# Fitting a minibinder to an Inhella HPt domain

This site on the histidine-containing phosphotransfer (HPt) domain from Inhella posed a mixed chemical problem: a binder had to cover a patch of leucine, alanine and phenylalanine while accommodating the arginines and polar groups around it. All structures and binding effects described here were computed, and none was measured.

Target sequence: MSEGAMLDPQAWAELQALDPDGSQGLMQRLGEAFERTLQRLEPELEAALTGLGADTDPLRRCAHTLKSACANLAALQLAAQWQAIEQQCKEGRREGVEAQVAQARLALKALQDTLRSRA

Starting 90-residue binder: SEEEAFRALDRFLDLVLEAYPREPGNVELIRAFVDHFERRFERAYERGRGIERVVRALEYWAARFIFPEVPRREARRLRRALEEFLRLAR

The predicted pose of the binder on its target:
């Protein structure tokens, strides 16, 4: 399964070193914070996709936030996916963007599940 | 002194929360990290050990996740506040 590539091993190790024995509950709190980010962005992302034909900037803003969130959580490959979406939106190009977003959203769900299991 | 170090840490972390962009931004995660470092420093100090490890983790975190995301003017303020904390914590 490709979930191993979803978390960059070095970035993950560095993140875990911030709470090495888990006694501070850092991973649980980061997972909860990530869920709040996704809840906040869900209506924004839906609106951005609905309006994509008229304006790519709402999607660019969502992609930027998701890129940053994924990088903070050691999901560097997924962060790169959101960065590519962000860049395409900056350039006003729409070809294939909805499919790219659909794939990246599935990967966000997988990341959420991974963080819950590792908390 | 202990009290001076805590105040310097609080100043740095408050500046992080003030400077971190909210649009677009992932402020929920940044708050979780800030709360983590406040708790971890407090506990390391109460135990009288582990402070150096917390300080290095904070430096790493700020360099990787904070300084690249804030405006350059704010980055200078944050670096000065971080350096003051480092001086007092060591």
């Amino acid at each position: 399964m490709s979930e191993g590539a979803m978390l960059d091993p070095q970035a993950w190790a560095e993140l875990q070193a911030l709470d090495p024995d888990g006694s501070q509950g850092l991973m649980q709190r980061l997972g909860e914070a990530f869920e709040r980010t996704l809840q906040r962005l869900e209506p924004e992302l839906e609106a951005a996709l609905t309006g994509l034909g008229a304006d790519t900037d709402p999607l660019r803003r969502c992609a930027h936030t998701l890129k940053s969130a994924c990088a903070n959580l050691a999901a560097l490959q997924l962060a790169a996916q959101w960065q590519a979406i962000e860049q395409q939106c900056k350039e006003g190009r729409r070809e294939g963007v909805e499919a790219q977003v659909a794939q990246a959203r599935l990967a966000l769900k997988a990341l959420q599940d991974t963080l819950r299991s590792r908390a | 002194s202990e009290e001076e170090a805590f105040r310097a840490l609080d100043r740095f972390l408050d500046l992080v929360l003030e400077a971190y962009p909210r649009e677009p931004g992932n402020v929920e995660l940044i708050r979780a990290f800030v709360d983590h470092f406040e708790r971890r420093f407090e506990r390391a100090y109460e135990r009288g050990r582990g402070i150096e490890r917390v300080v290095r983790a904070l430096e790493y975190w700020a360099a990787r996740f904070i300084f690249p995301e804030v405006p350059r003017r704010e980055a200078r303020r944050l670096r000065r506040a971080l350096e003051e904390f480092l001086r007092l914590a060591r």

Initially, binder helix 2 laid L29 and F33 against the nonpolar patch, the preceding loop met target R40, T65 and S68, and helix 3 reached target E14 and N72. Each mutant was built on the current lead and compared with it.

## E59R

This helix 3 replacement was predicted to improve binding, and the mutant became the current lead. Neither side chain held a steady contact with the target. Binder N26 gained packing against target S68, but the contacts offered no direct explanation.

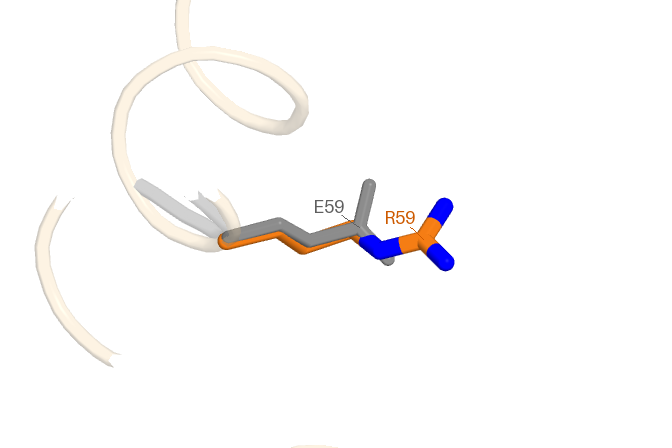
E59R, with the old side chain gray and the new one orange; target residues, blue in close-ups, are too distant to appear here. Throughout, dashed lines are the polar contacts of just the one model drawn; the text follows the consensus of the predictions, so the two can differ.

## N26D/E28P/L29I/R40Q

The mutant scored far below the current lead. Binder position 26 lost its hydrogen bond to target S68, P28 lacked glutamate's bonds to target T37 and R40, and Q40 gave up the target L18 backbone. I29 retained some nonpolar packing. The polar losses probably mattered, though their effects were not separated.

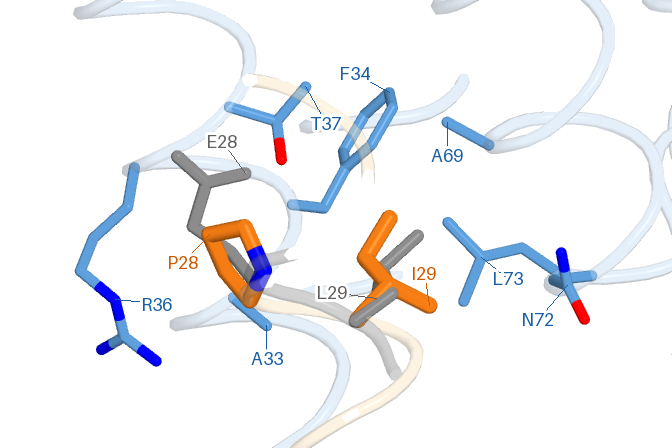
L29I and E28P beside target A33, F34, R36, T37 and A69.

## H36F

Predicted binding was reduced by H36F. In helix 2, phenylalanine still lay against target D19, Q24 and L26, but could not reproduce histidine's hydrogen bond to the target L18 backbone. Ring packing apparently did not make up for that bond.

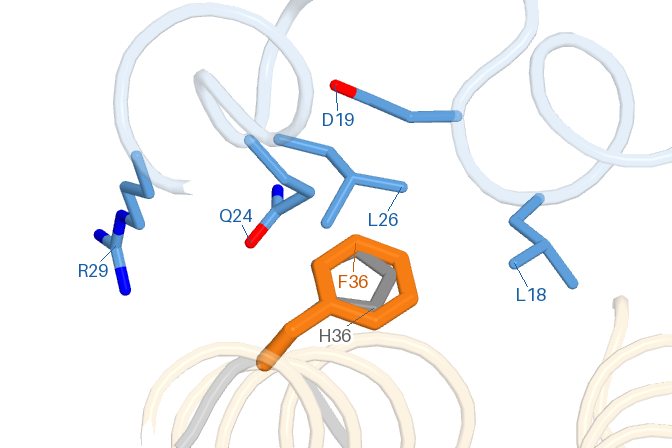
H36F among target L18, D19, Q24, L26 and R29.

## G25L

The calculation strongly disfavored G25L. The loop lost its backbone hydrogen bond to target R40, and leucine only grazed target T37 and T65. Neighboring binder N26 and E28 also lost contacts, suggesting that the loop needed glycine's small size or flexibility.

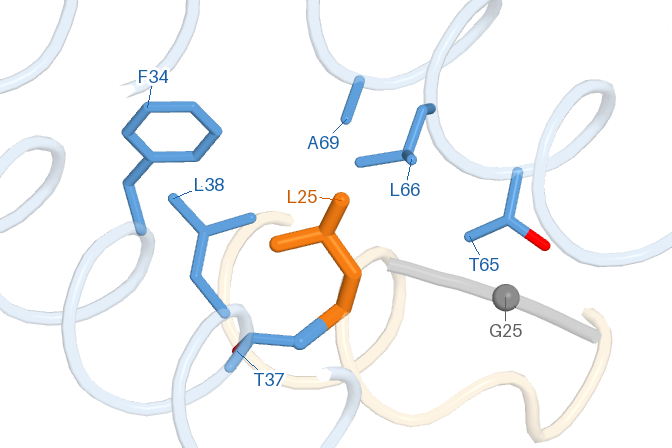
G25L near target F34, T37, T65 and A69, with the old binder laid onto the new pose.

## N26D

On its own, N26D was predicted to impair binding greatly. The loop asparagine had hydrogen-bonded to target S68 and touched A69, whereas aspartate only rested against target T65. In this setting, trading a neutral hydrogen-bond donor for a charge without a partner was probably costly.

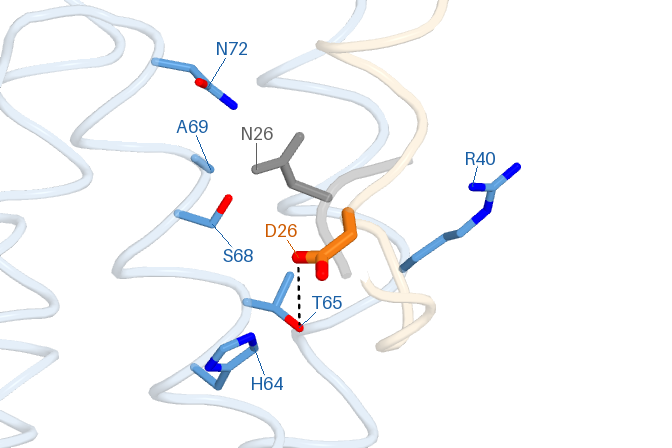
N26D with target R40, T65, S68, A69 and N72.

## E28R/L29K/A32G/F33L

These helix 2 replacements scored far below the current lead, and no reliable bound arrangement emerged. Binder E28 had paired with target R40, and L29 had sat in the nonpolar patch. Charge repulsion and lysine burial were therefore plausible causes, but neither was isolated.

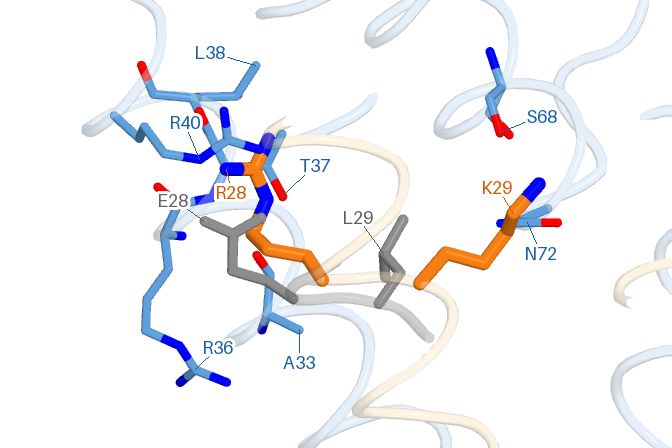
L29K and E28R laid onto the earlier design's pose, near target A33, R36, T37 and R40.

## G25N/F33L/F37H/R40Q

Predicted binding was sharply reduced in this mutant. Binder F33 had touched target L15, L18, L30 and N72, while the smaller leucine kept only L30. Binder Q40 lost the bond to the target L18 backbone. N25 bonded to target R40 and T65, and H37 met target L18, apparently without compensating.

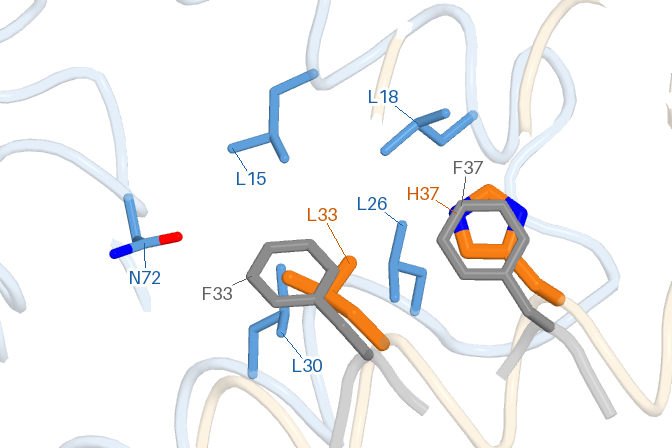
F33L and F37H with target L15, L18, L26, L30 and N72.

## R43S/A57L/F65L/E69A

This combination was heavily disfavored by the calculation. In helix 3, L57 gained packing against target L18 and L65 against target A71, while binder S43 and A69 had no steady partners. Elsewhere, binder E28 lost its bond to target T37 and L29 left target F34, so the damage may have been indirect.

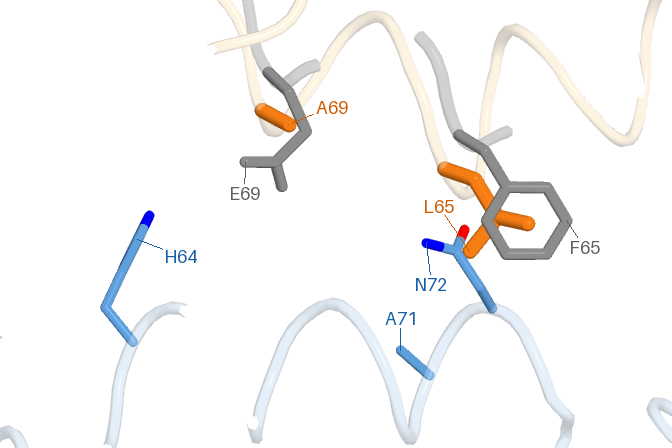
F65L and E69A near target H64, A71 and N72.

## Y20F/L29I/F33Y/Y60R

The mutant scored above the current lead, and all four replacements were carried forward. Binder Y33 stayed against target L18 and L30 and added a hydrogen bond to the target N72 backbone, while I29 preserved most of leucine's packing. Binder F20 and R60 gave up hydrogen bonds to target S68 and E14, respectively. The new tyrosine hydroxyl may have helped, but the gain belonged to the set.

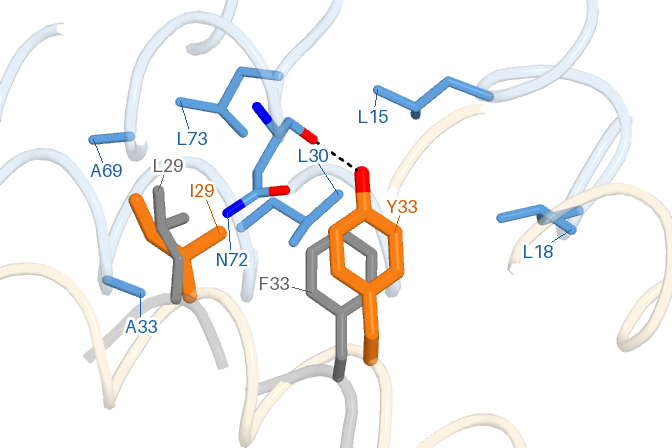
L29I and F33Y among target L18, L30, A33, A69, N72 and L73.

## R39Q

Predicted binding was essentially unchanged by R39Q, which was not kept. Glutamine removed a positive charge on helix 2 from beside target R29 but made little contact itself. The repulsion had presumably cost little.

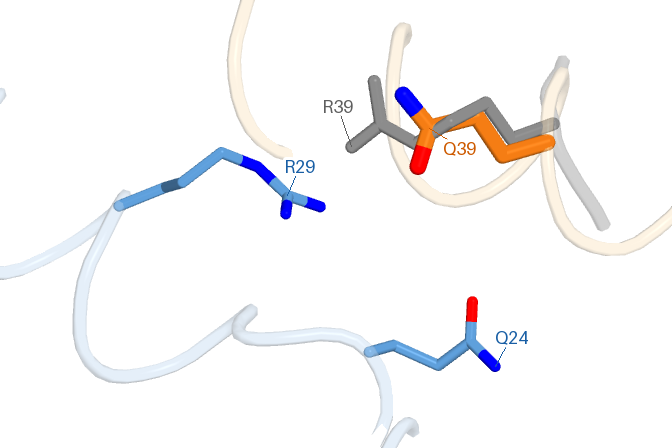
R39Q beside target Q24 and R29.

## I29G

I29G was predicted to impair binding. Isoleucine had projected from helix 2 against target A33, F34, A69 and L73, whereas glycine only brushed target L30 and A33. Binder N26 also lost its bond to target S68. Removing the side chain probably left the nonpolar patch poorly filled.

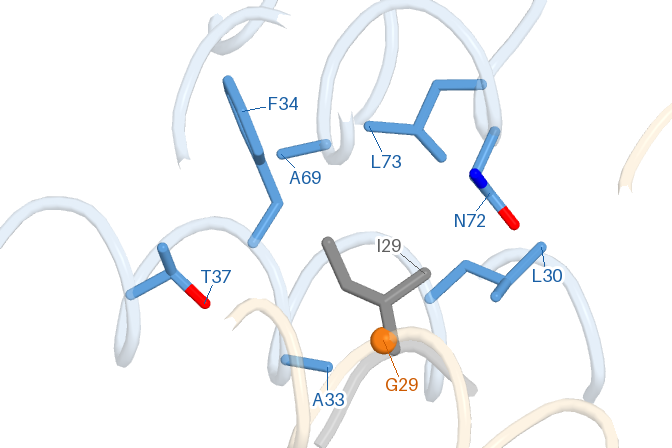
I29G facing target L30, A33, F34, A69 and L73.

## P24Y

The calculation favored P24Y, and it joined the current lead. Proline, at the end of helix 1, had hardly engaged the target. Tyrosine lay against target H64 and S68 and formed a backbone hydrogen bond with target T65. Both the larger ring and release from proline's backbone constraints could have contributed.

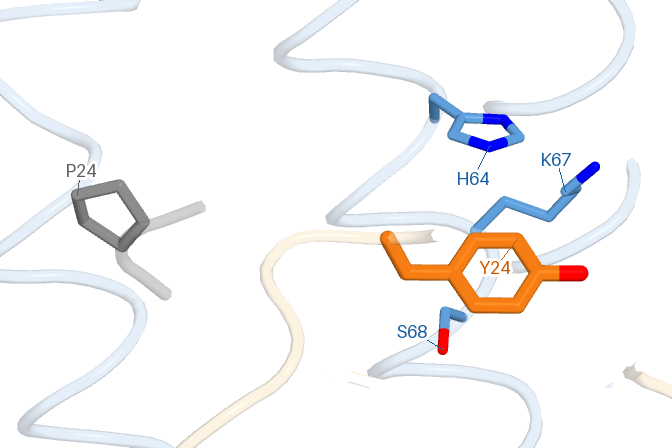
P24Y near target H64, K67 and S68, with the old binder laid onto the new pose.

## E28I

With E28I, the design scored far below the current lead and could not be placed confidently on the target. The helix 2 glutamate had made a hydrogen bond to target T37 and a salt bridge to target R40. An isoleucine side chain could supply neither, a likely reason for the drop.

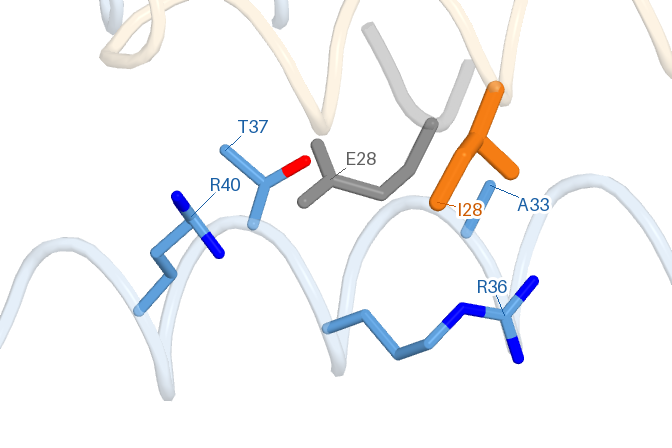
E28I with target A33, R36, T37 and R40.

## E23L/N26D/A57R/E69Q

Predicted binding was improved, and this mutant became the current lead. Binder position 26 exchanged hydrogen bonds with target S68 and N72 for one with T37 and a salt bridge with target R40. Binder E28 switched its salt bridge to target R36. In helix 3, Q69 took over target S68 and N72, and R57 lay against target A17 and L18. Binder L23 kept the backbone bond to target H64.

N26D had been strongly disfavored alone in an earlier lead. Here it may have been accommodated because its charge had a partner and Q69 covered the vacated groups.

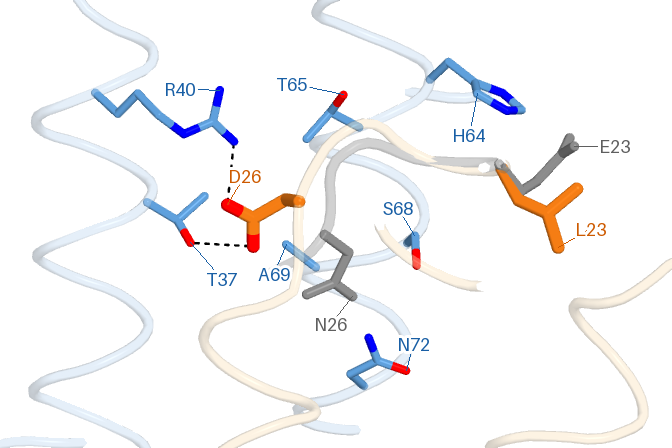
N26D and E23L with target T37, R40, H64, S68 and N72.

## F20H

This helix 1 replacement was strongly disfavored by the calculation, which found no dependable pose. Phenylalanine had only skimmed target S68 and N72, so its contacts did not explain the loss. It may have supported the binder's own fold.

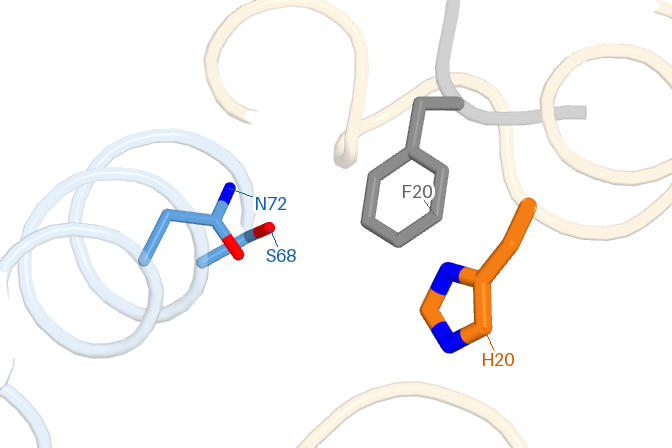
F20H laid onto the earlier design's pose, beside target S68 and N72.

## L23K/A32L/R40V/F65M

Together, these replacements were predicted to impair binding severely. Binder K23 lost the backbone bond to target H64, V40 lost target L18 and Q24, and M65 kept target N72 but not A11. New packing by binder L32 against target R29 and L30 was apparently insufficient.

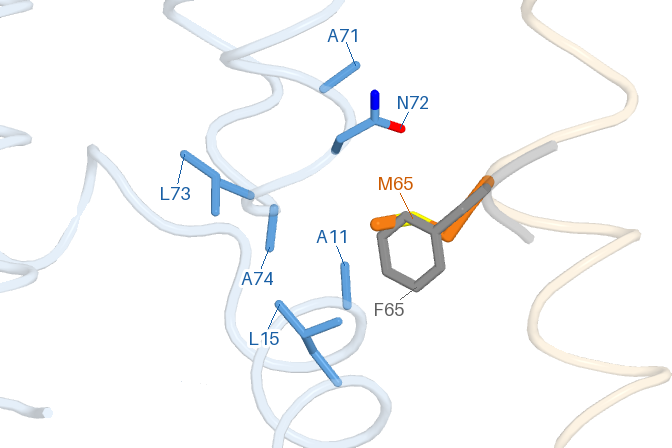
F65M near target A11, L15, A71 and N72.

## R43S

Predicted binding was greatly reduced by R43S, and the bound arrangement became uncertain. Arginine had reached from helix 2 to hydrogen-bond with target Q24. Serine was probably too short to do so, although that bond alone hardly explained so large a drop.

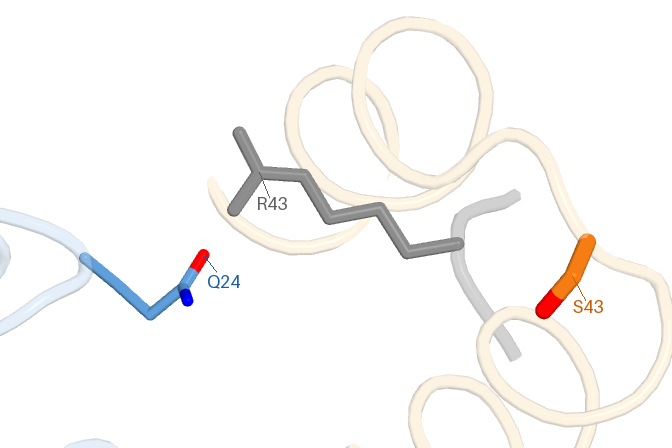
R43S laid onto the earlier design's pose, near target Q24.

## The final design and what the target wanted

The best design combined Y20F/E23L/P24Y/N26D/L29I/F33Y/A57R/E59R/Y60R/E69Q. It scored far above the start, with a confidently predicted interface.

Final sequence: SEEEAFRALDRFLDLVLEAFPRLYGDVEIIRAYVDHFERRFERAYERGRGIERVVRRLRRWAARFIFPQVPRREARRLRRALEEFLRLAR

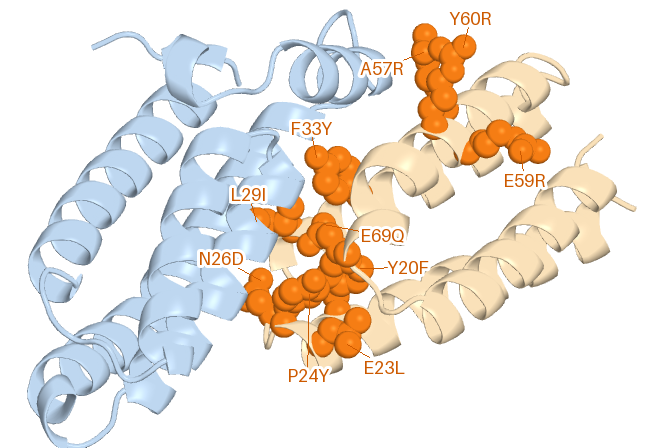
The final complex, with the target pale blue, the binder pale orange and side chains that differ from the start as orange spheres.

The predictions favored a nonpolar center on binder helix 2: a branched aliphatic residue at 29 against target A33, F34, A69 and L73, and an aromatic at 33 against target L15, L18 and L30, with tyrosine also bonding to the N72 backbone. An aromatic at binder 24 extended the interface over target H64 and S68, next to a glycine at 25.

Around that center, they favored polar side chains with partners. Binder D26 and E28 paired with target R40 and R36, binder H36 and R40 bonded to the target L18 backbone, and binder R43 reached target Q24. On helix 3, R64 paired with target E14, F65 covered target A11 and N72, and Q69 bonded to target S68 and N72.

The predictions argued against bulk at binder position 25, removing the side chain at 29, nonpolar replacements at 28 or 36, histidine at 20 and serine at 43. Aspartate at 26 was favored only as part of a set in which it found a positive partner.